The target is the terminal repeat-encoded protein from unclassified Caudoviricetes, possibly a single domain of it: MNLIFERDDWSVDHEIIIKFKDGNFDWIDPLVSVHEDDGKLVVENERGHTYDYMLDDIEKYRIRVYSSEDIYDVEG

The starting nanobody, numbered sequentially along its chain, is: QVQLVESGGGLVQTGGSLRLSCAASGRITDRFSIGWFRQAPGKEREFVSSIILRYGETFYANSVKGRFTISRDNAKNTVYLQMNSLKAEDTAVYYCAAAEPGYAGFRFYSGYAYWGQGTQVTVSS

In silico complex, binder last:
């Protein structure tokens, strides 16, 4: 398991936008955690929903707080 | 609730162009994405293009990239799909759809909860 993001300041909201290799996307907020595990990107939101994405399907993703942006390329 | 109305479909020859419009009304916020899907007879509905209203960020299926352009009117909740270099394979009913993160009743990450009635695009060779 490789931790990418874990919320530690509950006064600040984050979102993730995931771009897939087929050109589509997904958008999840408010984020609680994002990690990579066994070939998957695992995303948890504040409502307790967990979303699994195969890393092989992902082109890139970014995690953003409302005033900043972190971009994570899966294939550069 | 959100209402979506498509227009601009029609008959065009290969190599031609059409512009589709999607007028969105109701409780639209900038947290919405608005996009286009299409369905040819006997095939499953497929993603074409989308735009995130807040960021203006656009996404395209690989089959239309470079030929189709999604945009929006800054003054109103209208989204356009400019379709250039049309091919016979682009023949389908095109649907406008809308989604937001955390929309009730759908998976948080990928739900398009609102759909228009569709507009036919026919590309004749």

All structures and effects described here are predictions from a structural model, plausible but not verified by measurement.

## Ile52 to Thr

Replacing Ile52 in the binder's CDR2 with Thr makes predicted binding much weaker. Isoleucine rests against the target's Phe25 and Trp27, whereas the variant has no reliable placement on the target. Threonine keeps the branched shape but is shorter and carries a hydroxyl, which probably makes it a poor cover for two aromatic rings.

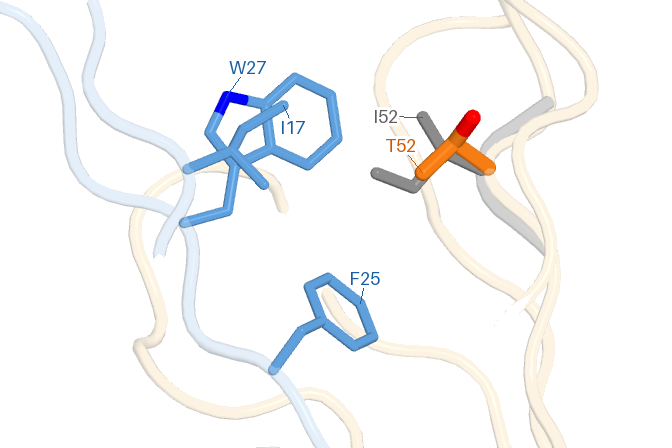
Ile52 to Thr, overlaid on the earlier pose, with the old side chain gray, the new one orange and target Ile17, Phe25 and Trp27 blue. Dashes in these pictures mark polar contacts in a single prediction; only those that persist from model to model count as bonds in the text.

## Arg31 to Val

Changing Arg31 to Val in CDR1 is expected to reduce affinity sharply. Arginine forms a salt bridge with Asp29 in a target loop. Short, uncharged valine cannot pair with that carboxylate, which may explain why the model finds no convincing complex.

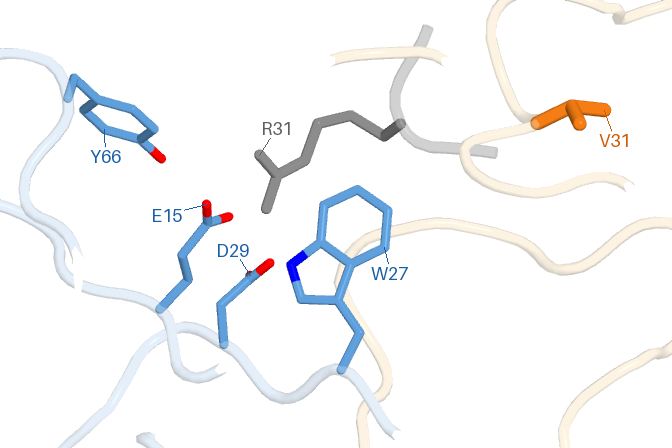
Arg31 to Val, overlaid on the earlier pose, with target Glu15, Trp27, Asp29 and Tyr66.

## Ala104 to Asn

With Ala104 changed to Asn in CDR3, the modelled interaction gets stronger. Neither residue keeps a steady contact with the target. The gains appear elsewhere: binder Arg31 adds a hydrogen bond to the backbone of target Asp29, and the backbones of binder Asn62 and target Asp22 bond to each other. The effect therefore seems indirect, perhaps acting through the shape of CDR3. Asn104 is carried forward.

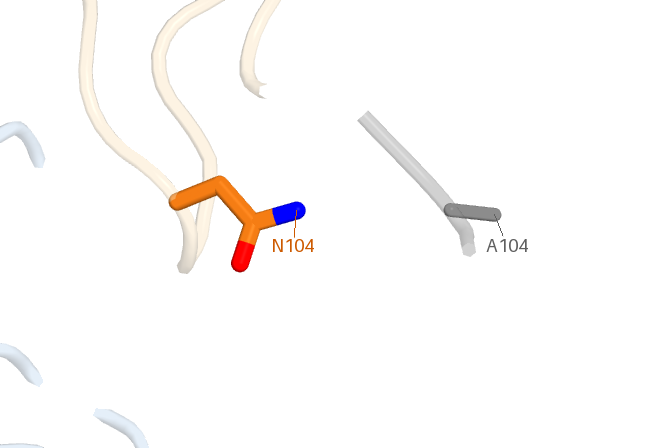
Ala104 to Asn, with no target residue near enough to be drawn.

## Phe32 to Tyr and Gly105 to Arg

A variant combining Phe32 to Tyr in CDR1 with Gly105 to Arg in CDR3 is far less likely to bind, by the model. Beforehand, Phe32 only grazes target Trp27 and Gly105 only grazes target Asp26; afterwards, the binder's position is uncertain. One replacement adds a hydroxyl and the other a long, charged side chain, and this variant cannot separate their effects.

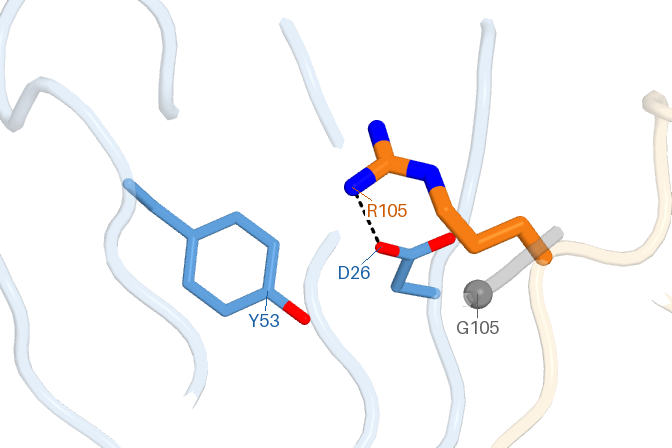
Gly105 to Arg, with target Asp26 and Tyr53.

## Glu57 to Asp and Gly105 to Arg

Pairing Glu57 to Asp in CDR2 with Gly105 to Arg is predicted to weaken binding greatly. In the best design so far, Glu57 forms a salt bridge with target Arg62, but the variant yields no dependable complex. Aspartate keeps the charge with one methylene less reach, although the loss could equally come from Arg105.

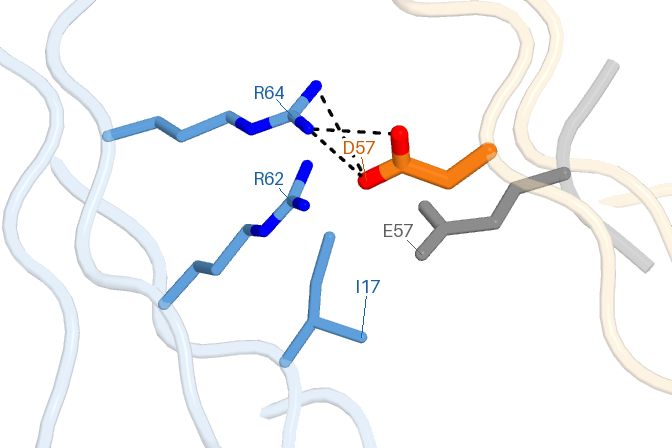
Glu57 to Asp, with target Ile17, Arg62 and Arg64.

## Ser33 to Ala and Tyr103 to Thr

Together, Ser33 to Ala in CDR1 and Tyr103 to Thr in CDR3 are expected to enhance affinity. Where serine only brushes target Phe25 and Trp27, alanine sits against both, plausibly because a methyl group suits these rings better than a hydroxyl does. Position 103 exchanges tyrosine's contact with target His49 for a backbone hydrogen bond to target Tyr51.

Elsewhere, binder Ser50 settles against target Phe25, and binder Arg54 gains a salt bridge with target Asp29. Neither replacement can be credited alone, and both join Asn104 in the best design so far.

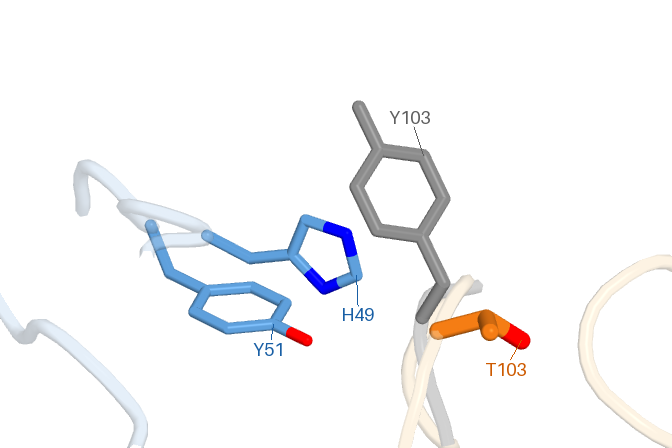
Tyr103 to Thr, with target His49 and Tyr51.

## Ser50 to Asn

When Ser50 in CDR2 becomes Asn, predicted binding is much weaker. The small serine lies against target Phe25, and with asparagine the model cannot settle on a binding arrangement. The larger polar amide probably fits poorly beside that ring.

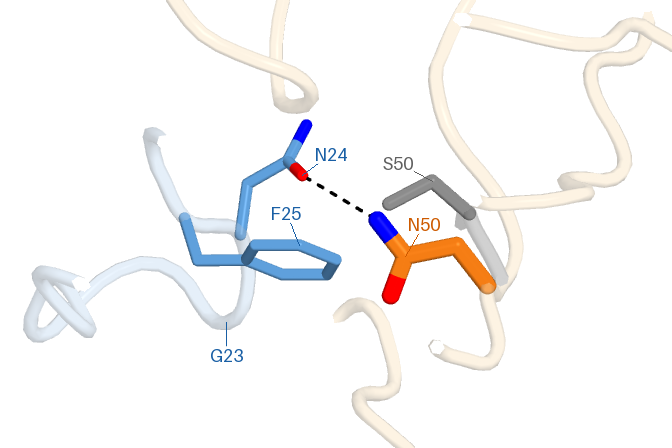
Ser50 to Asn, with target Gly23, Asn24 and Phe25.

## Gly105 to Arg

On its own, Gly105 to Arg makes the modelled interaction far weaker. Glycine's light contact with target Asp26 gives way to a poorly defined complex. An arginine near an aspartate looks complementary, but glycine takes little room and permits unusual backbone angles, either of which may matter more to this loop. The replacement may thus also contribute to the losses in the earlier paired variants.

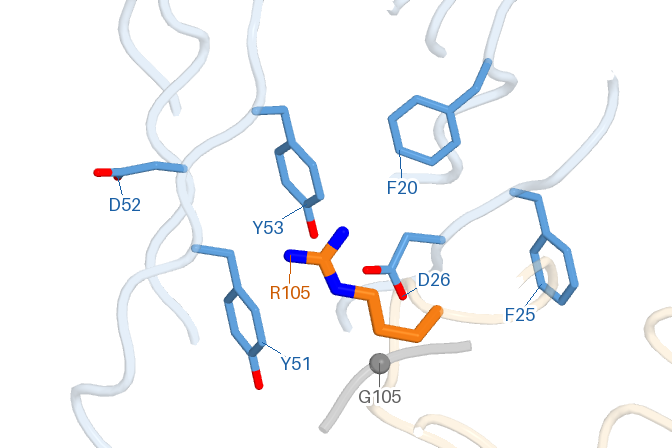
Gly105 to Arg, overlaid on the earlier pose, with target residues including Phe25, Asp26, Tyr51 and Tyr53.

## Phe59 to Leu

Replacing Phe59 in CDR2 with Leu is expected to reduce affinity greatly. The phenyl ring spans Ile17, Lys19 and Phe25 on the target's strands, while the leucine variant cannot be placed reliably. Hydrophobicity alone seems insufficient here, and the ring's broad, flat shape probably matters.

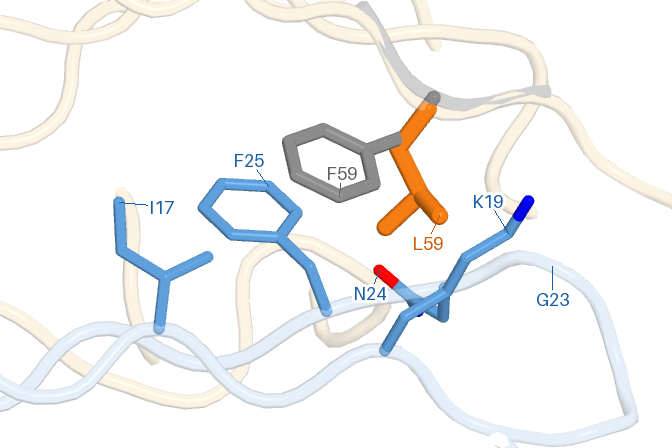
Phe59 to Leu, overlaid on the earlier pose, with target residues including Ile17, Lys19 and Phe25.

## Glu57 to Asp and Gly105 to Arg, with Ala33 and Thr103

Applied to the design that now carries Ala33 and Thr103, Glu57 to Asp and Gly105 to Arg again leave predicted binding much weaker. This time the contacts can be read. Binder Asp57 keeps the salt bridge with target Arg62, and Arg105 merely skims target Asp26.

Binder Arg54, however, loses its salt bridges with target Glu15 and Asp29, and Arg31 loses its hydrogen bond to the Asp29 backbone. New contacts from binder Thr29 and Arg31 to target Ile71, and from Arg31 to target Tyr66, apparently do not compensate. Since Arg105 is costly by itself, the effect of the shorter acid remains unresolved.

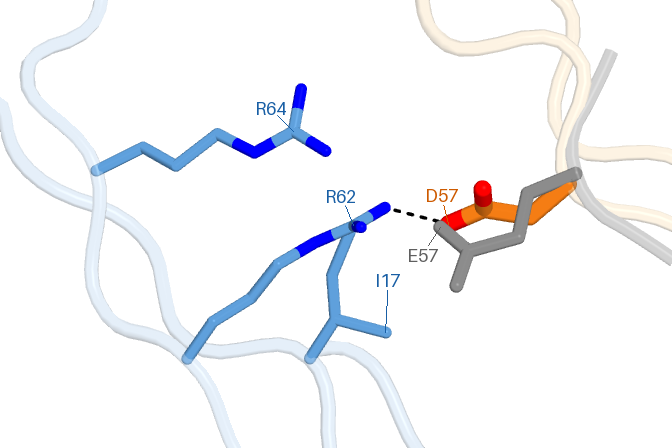
Glu57 to Asp, shown with Ile17, Arg62 and Arg64 of the target.

## Arg107 to Met

Changing Arg107 to Met in CDR3 makes the nanobody much less likely to bind, by the model. Arginine lies against target Phe20 and Asp26 and makes a backbone hydrogen bond to target Asn24; the variant has no well-defined position. Methionine is also long and flexible, so the missing guanidinium group, positively charged near Asp26, may be the important difference.

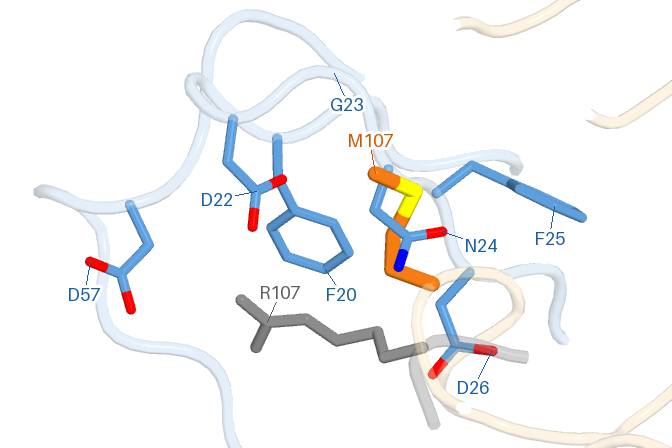
Arg107 to Met, overlaid on the earlier pose, with target residues including Phe20, Asn24 and Asp26.

## Gly56 to Asp and Gly105 to Arg

The combination of Gly56 to Asp in CDR2 and Gly105 to Arg is predicted to weaken binding. Position 56 has no lasting target contact before or after. Arg105 now does form a salt bridge with target Asp26 and leans on target Tyr51. Binder Arg31 gains contact with target Tyr66, as does binder Arg107 with target Asn24 and Phe25.

Yet Arg54 again loses its salt bridges with target Glu15 and Asp29, and Arg31 its bond to the Asp29 backbone. Asp56 appears to soften the large penalty of Arg105 alone, but the new ion pair does not seem to repay what is lost elsewhere.

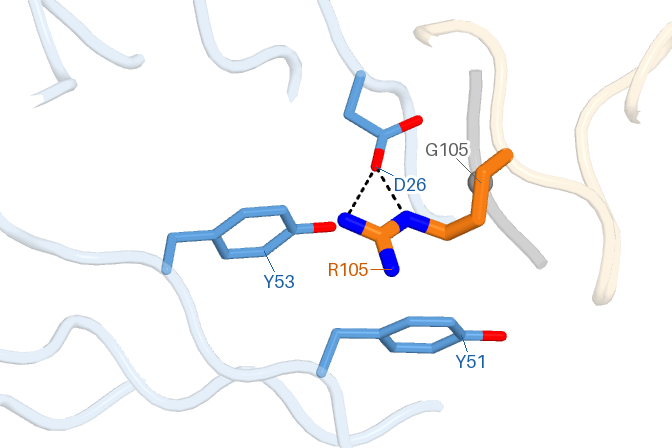
Gly105 to Arg, with target Asp26, Tyr51 and Tyr53.

## Arg31 to Lys and Tyr112 to Asp

With Arg31 to Lys in CDR1 and Tyr112 to Asp in CDR3, the modelled interaction gets much weaker. Lysine keeps the positive charge but makes neither the salt bridge nor the hydrogen bond with target Asp29, and only brushes Trp27. Asp112 loses tyrosine's faint contact with target Phe25.

The binder also shifts, parting its Phe106 from target Asp26 and Trp27 and breaking the backbone hydrogen bond from Arg107 to target Asn24. Either replacement, or both, could be responsible.

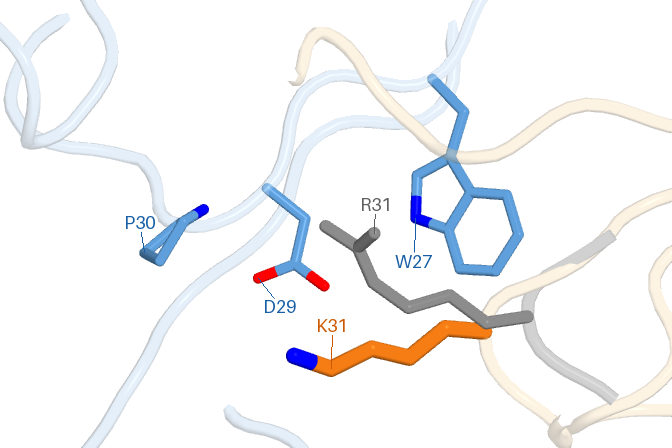
Arg31 to Lys, with target Trp27, Asp29 and Pro30.

## Arg107 to Trp

Arg107 to Trp is expected to reduce affinity sharply. In place of arginine's contacts with target Phe20, Asn24 and Asp26, the model offers no trustworthy complex. Tryptophan is bulky and, like methionine, uncharged, which supports the inference that this site prefers a slender, positive side chain.

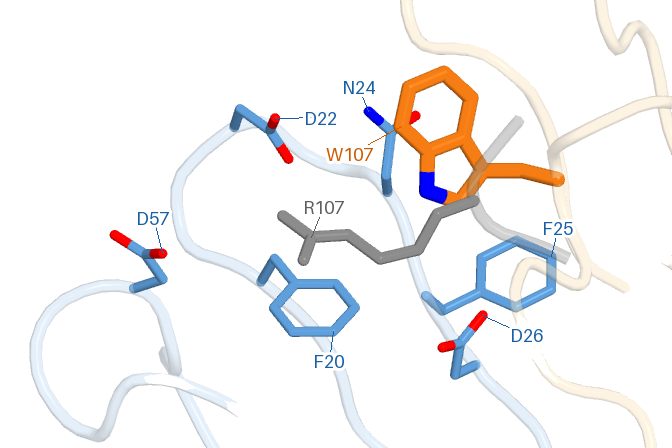
Arg107 to Trp, with target residues including Phe20, Asn24 and Asp26.

## Phe59 to Val

After Phe59 is changed to Val, predicted binding is far weaker. The variant has no clear placement, and valine is probably too short to span target Ile17, Lys19 and Phe25 as the ring does. Together with the leucine result, this suggests a need for a broad aromatic surface.

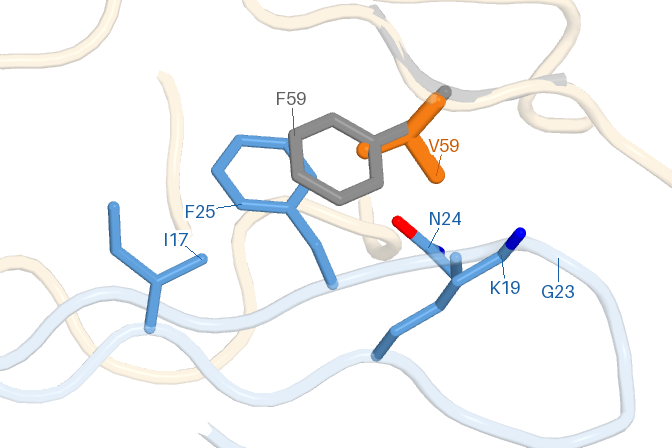
Phe59 to Val, overlaid on the earlier pose, with target residues including Ile17, Lys19 and Phe25.

## Tyr112 to Ile

Replacing Tyr112 with Ile is predicted to weaken binding. Tyrosine scarcely reaches target Phe25, and isoleucine makes no steady contact. Other binder residues lose more: Arg54 its salt bridge with target Glu15, Phe106 its contact with Trp27, and Arg107 its backbone hydrogen bond to Asn24. Tyr112 may help hold CDR3 in shape, which would also fit the similar losses in the Asp112 variant.

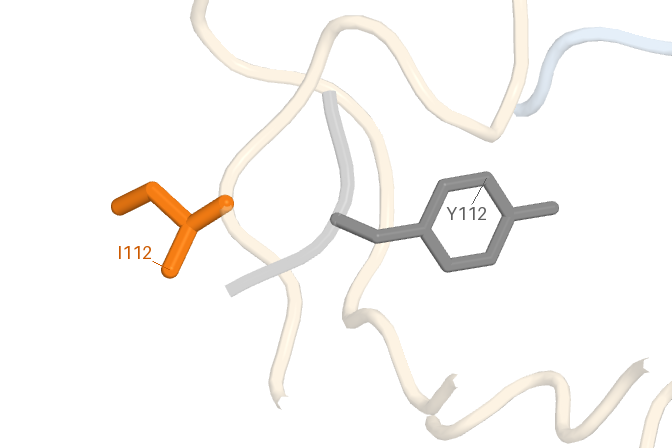
Tyr112 to Ile, with no target residue near enough to be drawn.

## The resulting design

The best design overall carries Ser33 to Ala, Tyr103 to Thr and Ala104 to Asn. Its predicted binding is much stronger than that of the starting nanobody, although the modelled interface is only moderately certain.

Its sequence is: QVQLVESGGGLVQTGGSLRLSCAASGRITDRFAIGWFRQAPGKEREFVSSIILRYGETFYANSVKGRFTISRDNAKNTVYLQMNSLKAEDTAVYYCAAAEPGTNGFRFYSGYAYWGQGTQVTVSS

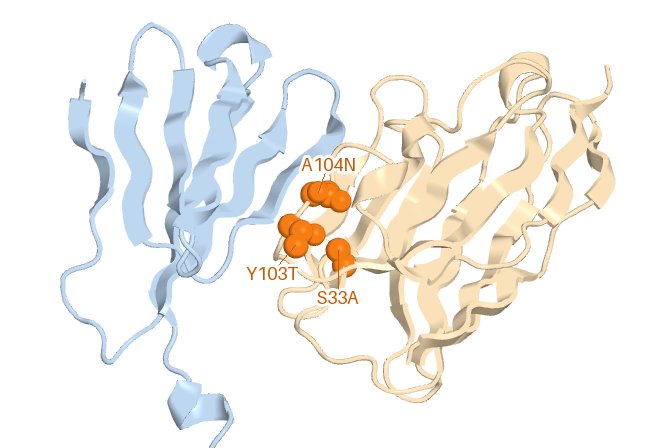
The whole complex, with the target pale blue, the binder pale orange and the side chains of Ala33, Thr103 and Asn104 as orange spheres.

The predictions favor a close, largely nonpolar fit over target Phe25 and Trp27. The binder supplies small side chains at 33 and 50, isoleucine at 52, proline at 101 and aromatic rings at 59 and 106. Around this core, they favor complementary charges: binder Arg31 with target Asp29, Arg54 with target Glu15 and Asp29, and Glu57 with target Arg62. Binder Tyr55 adds a hydrogen bond to target Glu15, Arg107 lies against target Phe20 and Asp26, and the CDR3 backbone bonds to target Asn24, Asp26 and Tyr51.

On the binder, the predictions disfavor a polar replacement at 52, a larger amide at 50, aliphatic residues at 59 and the loss of arginine at 31 or 107. They also favor keeping Asn104, Gly105 and Tyr112, which make little or no contact with the target but appear to position the residues that do.